# Reading a minibinder's interface with a plant kinase

The target, a serine/threonine protein kinase from a flowering plant: MQTNKEFFPTITVLHIFRQLCAGLKHMQNFDPPYAHNDVKPGNVLITHRKGQQPLALLMDFGSARPARKEIRSRAEALQIQEWAAEHCSAPFRAPELWDCPSHANIDERTDIWSLGCTLYAIMNIFVPLKIKCSS

The starting binder, a helical miniprotein of 88 residues: SRELRREIEELEELLRSLGRDVSLFAEEEDMHEKVAGLLVYAGDILDELEEMAEESESPEEKRELERLARRVRRRIRRLKEQFRRARQ

Predicted complex (target, then binder):
């Protein structure tokens, strides 16, 4: 596996975005629904397949957990903030995980925030994605 | 194609193997990671098979793609159920 710094055309970035959305949707179809919790450019793998469009895959599910949590107290809010500090990469962490209200419903939208940050980084900041080639 | 059938067979074996591990080692720390990762990957492959089947102009190819999709879908369902049962 190798990383590659490369400027992507807009259409390619949109294809990557669509595929990552599909991957997150598969997690939403778990019972109970799961969140990935560490979406970032470093956890995206692009695989090149002969005669087919490249496939963009989410990687590193080490932070994956049930997505939904009702926060009912300050203590619970602080607990989820501490958890996120350990499991979610800071540049991509959703605001509700940085500063969680004492009464809140945390759900899979934290992954959507991280995905938006990932898309922004890929489009506007030259960041490496992991690429796997079949030679 | 032959390459695609081989890839699906390998995926099915991964799904079966993890299903056995889930039944035996459900409380291992990395089981959430392994199950989530494989199910998401298998779901992505299933989506691709279904899309290819919808776009195919060959009735023979369409039938084969749909057959492969049904096999993958069945294995996904089995692993989901095995994991749910192991966590009760």
């Amino acid at each position: 596996m190798q990383t590659n710094k490369e400027f992507f055309p807009t259409i390619t970035v949109l294809h990557i975005f669509r595929q990552l959305c599909a991957g997150l949707k598969h997690m939403q179809n778990f019972d109970p629904p799961y969140a990935h919790n560490d979406v970032k450019p470093g956890n995206v793998l692009i695989t090149h397949r002969k005669g087919q469009q490249p496939l963009a895959l989410l990687m590193d599910f080490g932070s994956a957990r049930p997505a939904r949590k009702e926060i009912r107290s300050r203590a619970e809010a602080l607990q989820i903030q501490e958890w996120a500090a350990e499991h979610c990469s800071a540049p991509f962490r959703a605001p509700e995980l940085w500063d969680c209200p004492s009464h809140a419903n945390i759900d899979e939208r934290t992954d959507i925030w991280s995905l938006g940050c990932t898309l922004y980084a890929i489009m506007n900041i030259f960041v490496p994605l992991k690429i796997k080639c079949s030679s | 194609s032959r390459e695609l059938r081989r890839e699906i067979e390998e995926l099915e074996e991964l799904l079966r193997s993890l299903g056995r591990d889930v039944s035996l080692f459900a409380e291992e720390e990395d089981m959430h990671e392994k199950v989530a990762g494989l199910l998401v990957y298998a779901g992505d492959i299933l989506d691709e098979l279904e899309e290819m089947a919808e776009e195919s102009e060959s009735p023979e190819e369409k039938r084969e793609l749909e057959r492969l999709a049904r096999r993958v879908r069945r294995r996904i369902r089995r692993l989901k159920e095995q994991f749910r049962r192991a966590r009760q």

The site spans a target helix (A22, G23, H26, M27), strands (L55, L57) and loops (F30, Y34, R49, F61). The binder lays its second helix across it, with V40 against target G23, M27 and F61. All structures and outcomes here come from computation, not experiment.

Each variant mutates the working design, the best binder so far. Residues are the binder's unless assigned to the target.

## 1. What do E33D and Y41D do?

The modelled interaction gets much weaker, and no reliable pose emerges. In the starting design, E33 touches target F61 and G62 near the like-charged D60, while Y41 covers target L57. Aspartate keeps the first charge and puts another beside a leucine, plausibly a poor exchange.

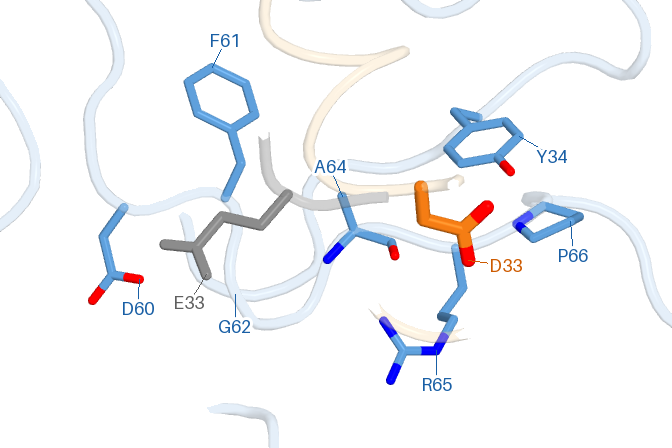
E33D overlaid on the earlier pose near target D60, F61 and G62, with the old side chain gray, the new orange and target residues blue. Here and below, any dashes link polar atoms that lie close in one sampled model; the description keeps to bonds found in a majority of the models.

## 2. How do R2E and L39V fare?

The modelled interface improves, and this becomes the working design. Position 2, in the first helix, has no lasting target contact either way. Valine at 39 still meets target F30; V35 joins it, and K80 hydrogen-bonds to the target's N29 backbone. Meanwhile A36 leaves target F30, and D44 loses its bond to target H26. Neither mutation can be credited alone.

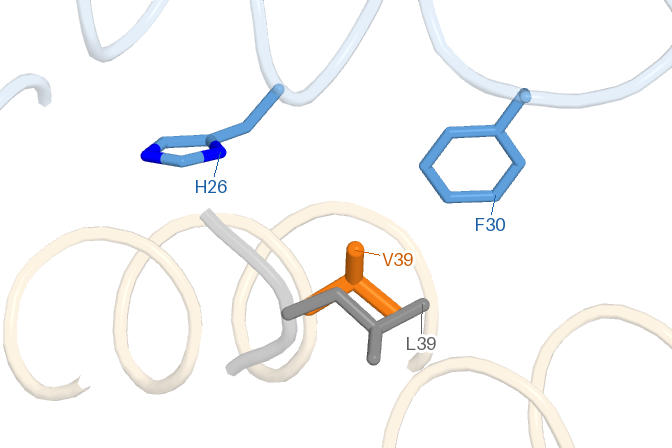
L39V beside target H26 and F30.

## 3. What about E29Y with G37L?

Predicted affinity falls sharply. Loop position 29 only grazes the target before and after. Leucine at 37, in the second helix, rests more fully on target F61 than glycine did, but H32 loses target Y34 and D44 loses target L57. The added bulk may unsettle the helix.

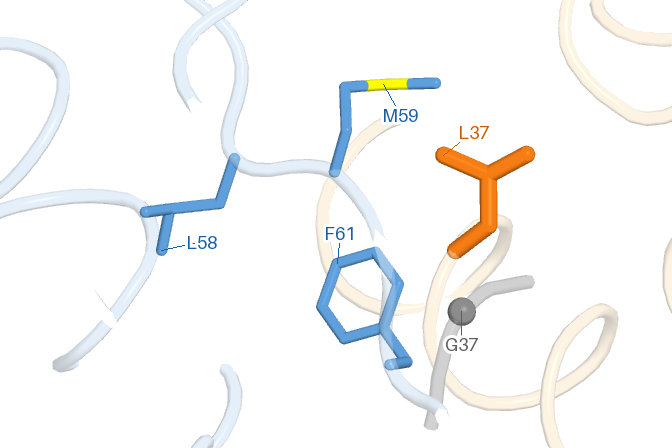
G37L near target L58, M59 and F61.

## 4. What follows from F83D and R87N?

The calculation strongly disfavors them. In the third helix, F83 lies against target F30 and Y34, whereas aspartate only brushes F30. Asparagine at 87 gives up arginine's light contacts. Swapping an aromatic ring for a charge probably leaves this aromatic patch poorly covered.

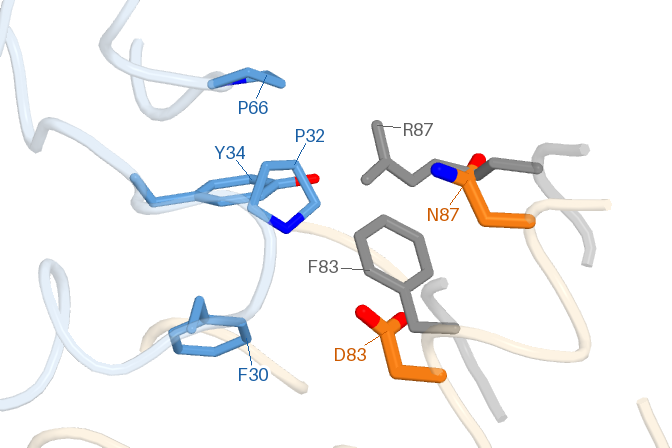
F83D and R87N near target F30, P32 and Y34.

## 5. And E33Y with F83D?

The predicted loss is large, with no trustworthy pose. Tyrosine removes the charge near target D60 but adds bulk beside target F61, and the ring at 83 is gone again. The recurrence makes F83D a suspect, though it has not been isolated.

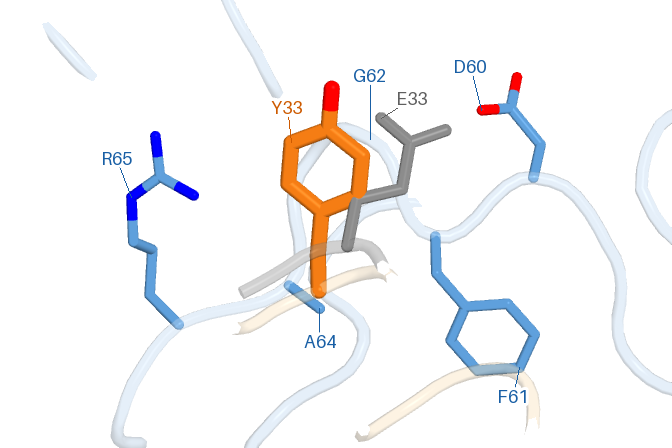
E33Y near target D60, F61 and G62.

## 6. Where do G43K and E48D lead?

The modelled interface deteriorates badly, leaving the pose uncertain. In the working design's second helix, the G43 backbone hydrogen-bonds to target H26 and E48 forms a salt bridge with target R49. Lysine may crowd the first contact, and the shorter aspartate may strain the second.

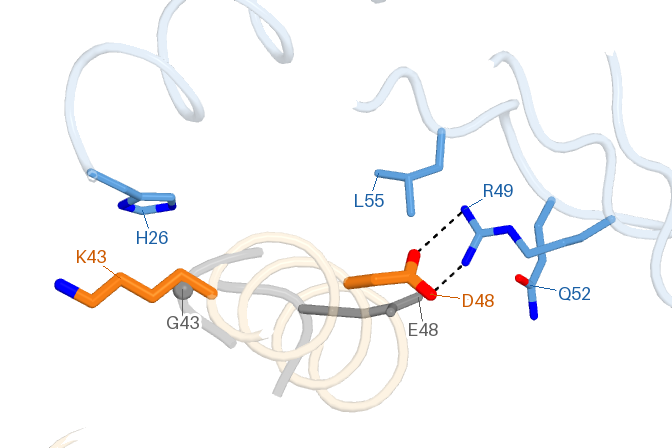
G43K and E48D with target H26, R49 and L55.

## 7. What comes of A36L and V39E?

Predicted affinity drops steeply. Leucine extends position 36's reach from target F61 to F30 and Y34, while glutamate replaces valine against target F30. The pose shifts, and the hydrogen bonds from H32 and K80 disappear. Crowding, or a charge against an aromatic ring, could be responsible.

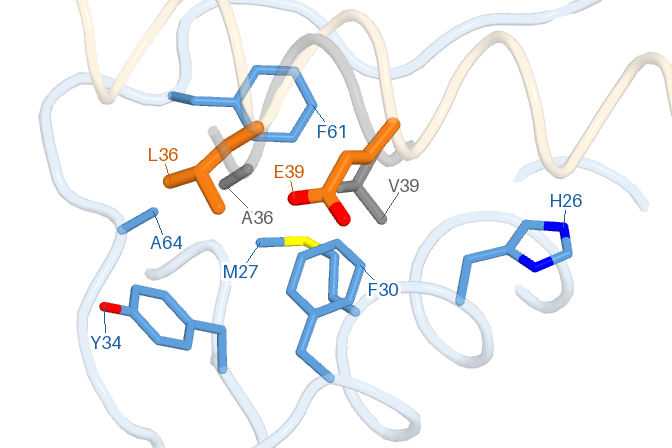
A36L and V39E among target F30, Y34 and F61.

## 8. How do E48R and R84H play out?

The modelled interaction gets weaker. Arginine at 48 turns the salt bridge with target R49 into a meeting of positive charges. Histidine at 84, in the third helix, gains a hydrogen bond to the backbone of target D31, which arginine only skimmed, but repulsion likely outweighs it.

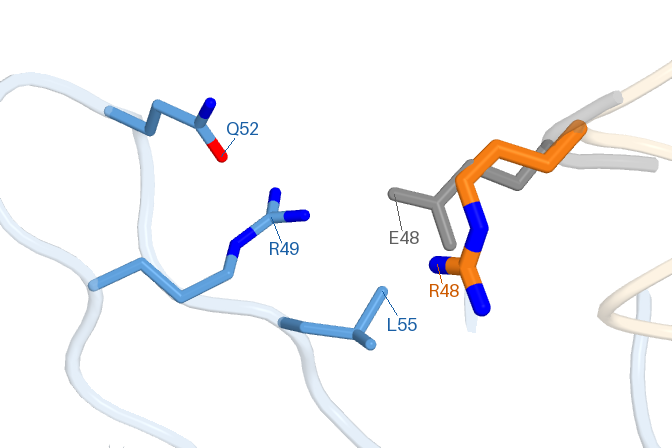
E48R near target R49, Q52 and L55.

## 9. What happens with E33N and V40I?

The pair is heavily disfavored by the calculation, which finds no dependable pose. Asparagine removes the charge near target D60. Isoleucine adds just one carbon, but V40 sits among target G23, M27 and F61, where there may be no spare room.

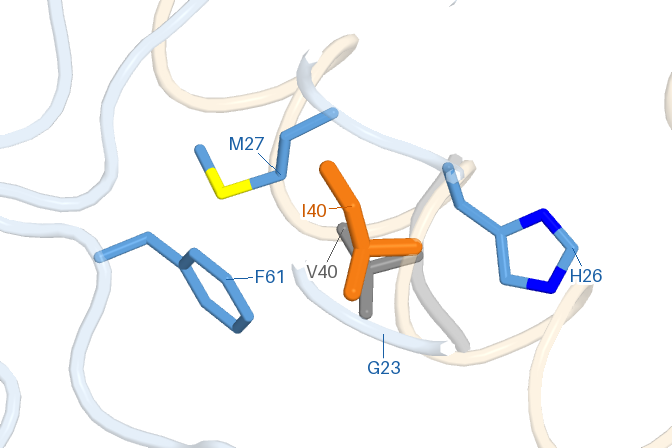
V40I among target G23, M27 and F61.

## 10. What do G43A and K80Y bring?

They bring a large predicted loss and an unresolved pose. Even a methyl group at 43 might obstruct the backbone's approach to target H26. Tyrosine at 80 also replaces a third-helix lysine that bonds to target N29 and leans on target F30, so the cause is ambiguous.

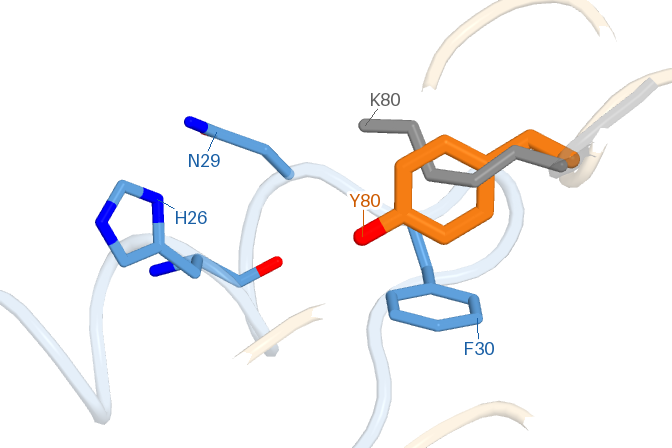
K80Y overlaid on the earlier pose near target H26, N29 and F30.

## 11. How about E33M and D47Q?

The modelled interaction weakens greatly, and no placement is convincing. Methionine offers target F61 an uncharged neighbor, but glutamine replaces the second-helix aspartate that hydrogen-bonds to target H26. That bond may depend on aspartate's length or charge.

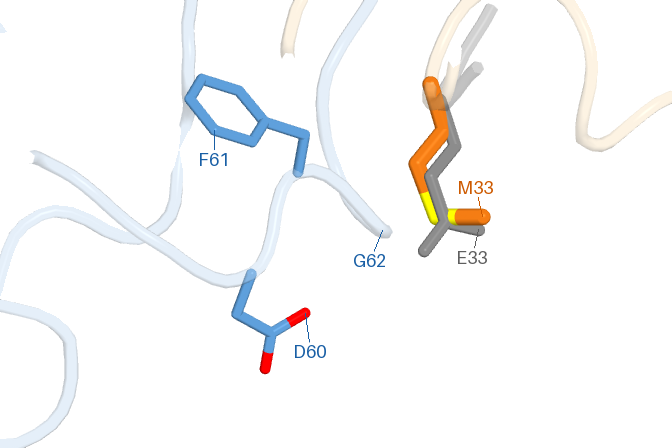
E33M near target D60, F61 and G62.

## 12. Where do E29G and D44S leave things?

Predicted affinity is essentially unchanged, and the working design stays. Glycine drops a glancing contact with target R65. At 44, in the second helix, aspartate rested on target L57, while serine just brushes target H26, L55 and L57. Neither acid appears essential.

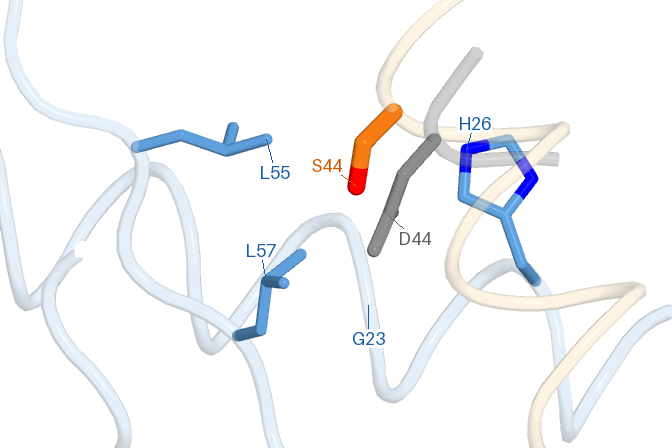
D44S near target H26, L55 and L57.

## 13. What is the effect of E33N and D44L?

Predicted affinity rises, and both mutations enter the working design. N33 keeps contact with target F61 without a charge near target D60. L44 settles against target A22 and L55, nonpolar neighbors that should suit leucine. Y41 also reaches target L55 and D21 forms a salt bridge with target K132, though H32 loses its bond to target Y34.

The credit cannot be divided, but E33N is evidently tolerable here, which casts suspicion on V40I in variant 9.

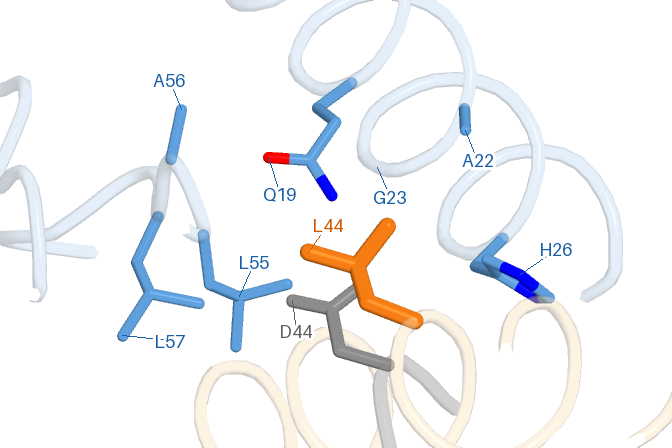
D44L among target A22, L55 and L57.

## 14. What do Y41F and K80D change?

The modelled interface deteriorates sharply. Phenylalanine keeps tyrosine's contacts with target L55 and L57. Aspartate at 80 still touches target F30 but hydrogen-bonds to the backbone of target D31 instead of N29, and D21's salt bridge vanishes. These modest changes do not fully explain the drop.

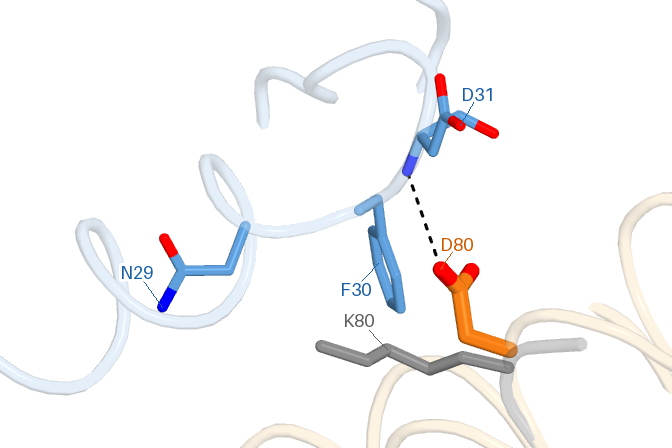
K80D beside target N29, F30 and D31.

## 15. What about F83T with R87K?

The result is a predicted loss. Threonine gives up F83's hold on target F30 and Y34. Lysine retains R87's hydrogen bond to target Y34 but no longer lies against the ring, and E48's salt bridge breaks. Reduced cover of the aromatic patch is a likely contributor.

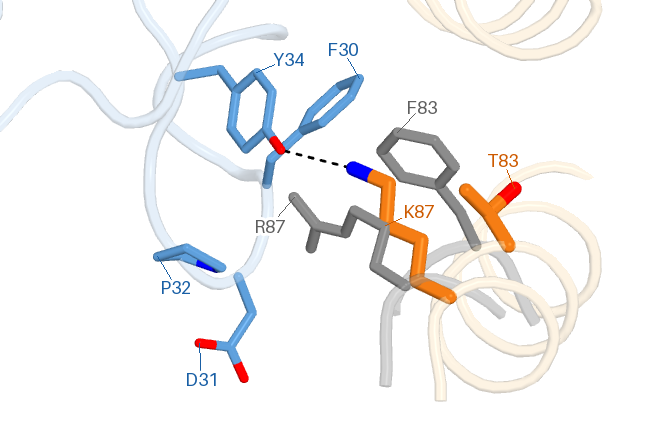
F83T and R87K near target F30, D31 and Y34.

## 16. How do D47T and K80H perform?

Predicted affinity falls a long way, with no credible pose. The mutations replace the hydrogen-bond partners of target H26 and N29. Threonine lacks aspartate's charge and histidine lacks lysine's reach, so either could be responsible.

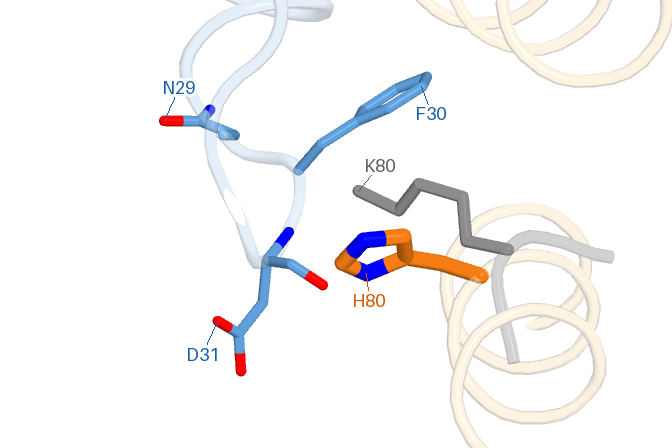
K80H near target N29, F30 and D31.

## 17. What results from V39L and S58D?

The modelled interaction gets stronger, and both mutations are kept. Leucine returns to 39, touching target F30 as valine did, while loop position 58 stays clear of the target. Elsewhere, F25 now meets target M59 and R84 meets target D31. Since swaps in both directions accompany predicted gains, position 39 seems to accept either residue, and the contacts leave the cause open.

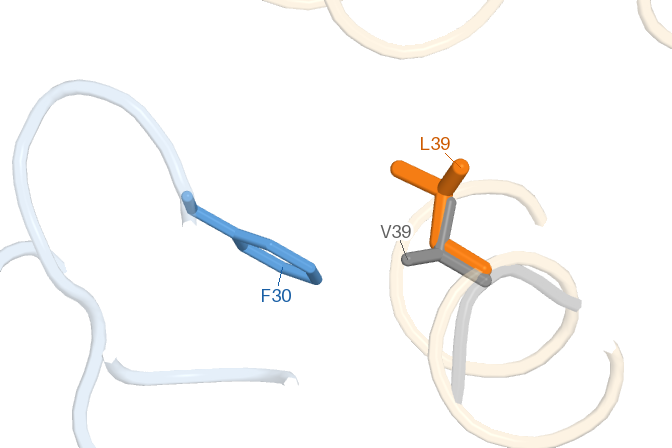
V39L beside target F30.

## 18. What do Y41F and F83Y do together?

The calculation strongly disfavors the pair. F41 again preserves contact with target L55 and L57, but tyrosine at 83 loses target F30 and Y34, perhaps because its hydroxyl does not fit. D21's salt bridge also disappears, as in the other Y41F variant, so Y41F may share responsibility.

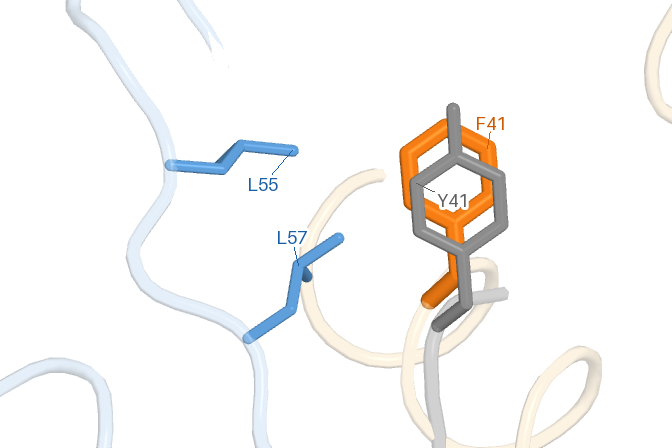
Y41F beside target L55 and L57.

## What does this target want?

The best design is variant 17, a large predicted gain over the start, with a confidently modelled interface. It carries R2E, E33N, D44L and S58D, with leucine restored at 39.

Its sequence: SEELRREIEELEELLRSLGRDVSLFAEEEDMHNKVAGLLVYAGLILDELEEMAEESEDPEEKRELERLARRVRRRIRRLKEQFRRARQ

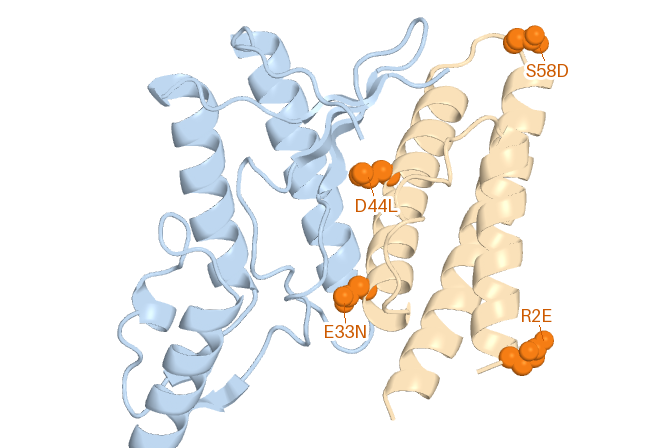
The final complex, with the target pale blue, the binder pale orange and side chains that differ from the start as orange spheres.

Mutations came in pairs, so single-position preferences are inferences. The predictions favor a close-fitting second helix: small residues at A36, G37 and G43, valine at 40 against target G23, M27 and F61, and leucine or valine at 39 against target F30. They favor Y41 over target L55 and L57, and leucine at 44 by target A22 together with neutral asparagine at 33 by target F61.

Around that core, the favored polar contacts are D47 to target H26, E48 to target R49 and K80 to the target's N29 backbone. F83 covers target F30 and Y34, with R87 also engaging Y34.

The calculations argue against extra bulk at 36, 37, 40 and 43, acids at 39, 41 and 83, and a positive charge facing target R49. Every variant that replaces Y41, D47, K80 or F83 is disfavored, even when the replacement is a close chemical relative.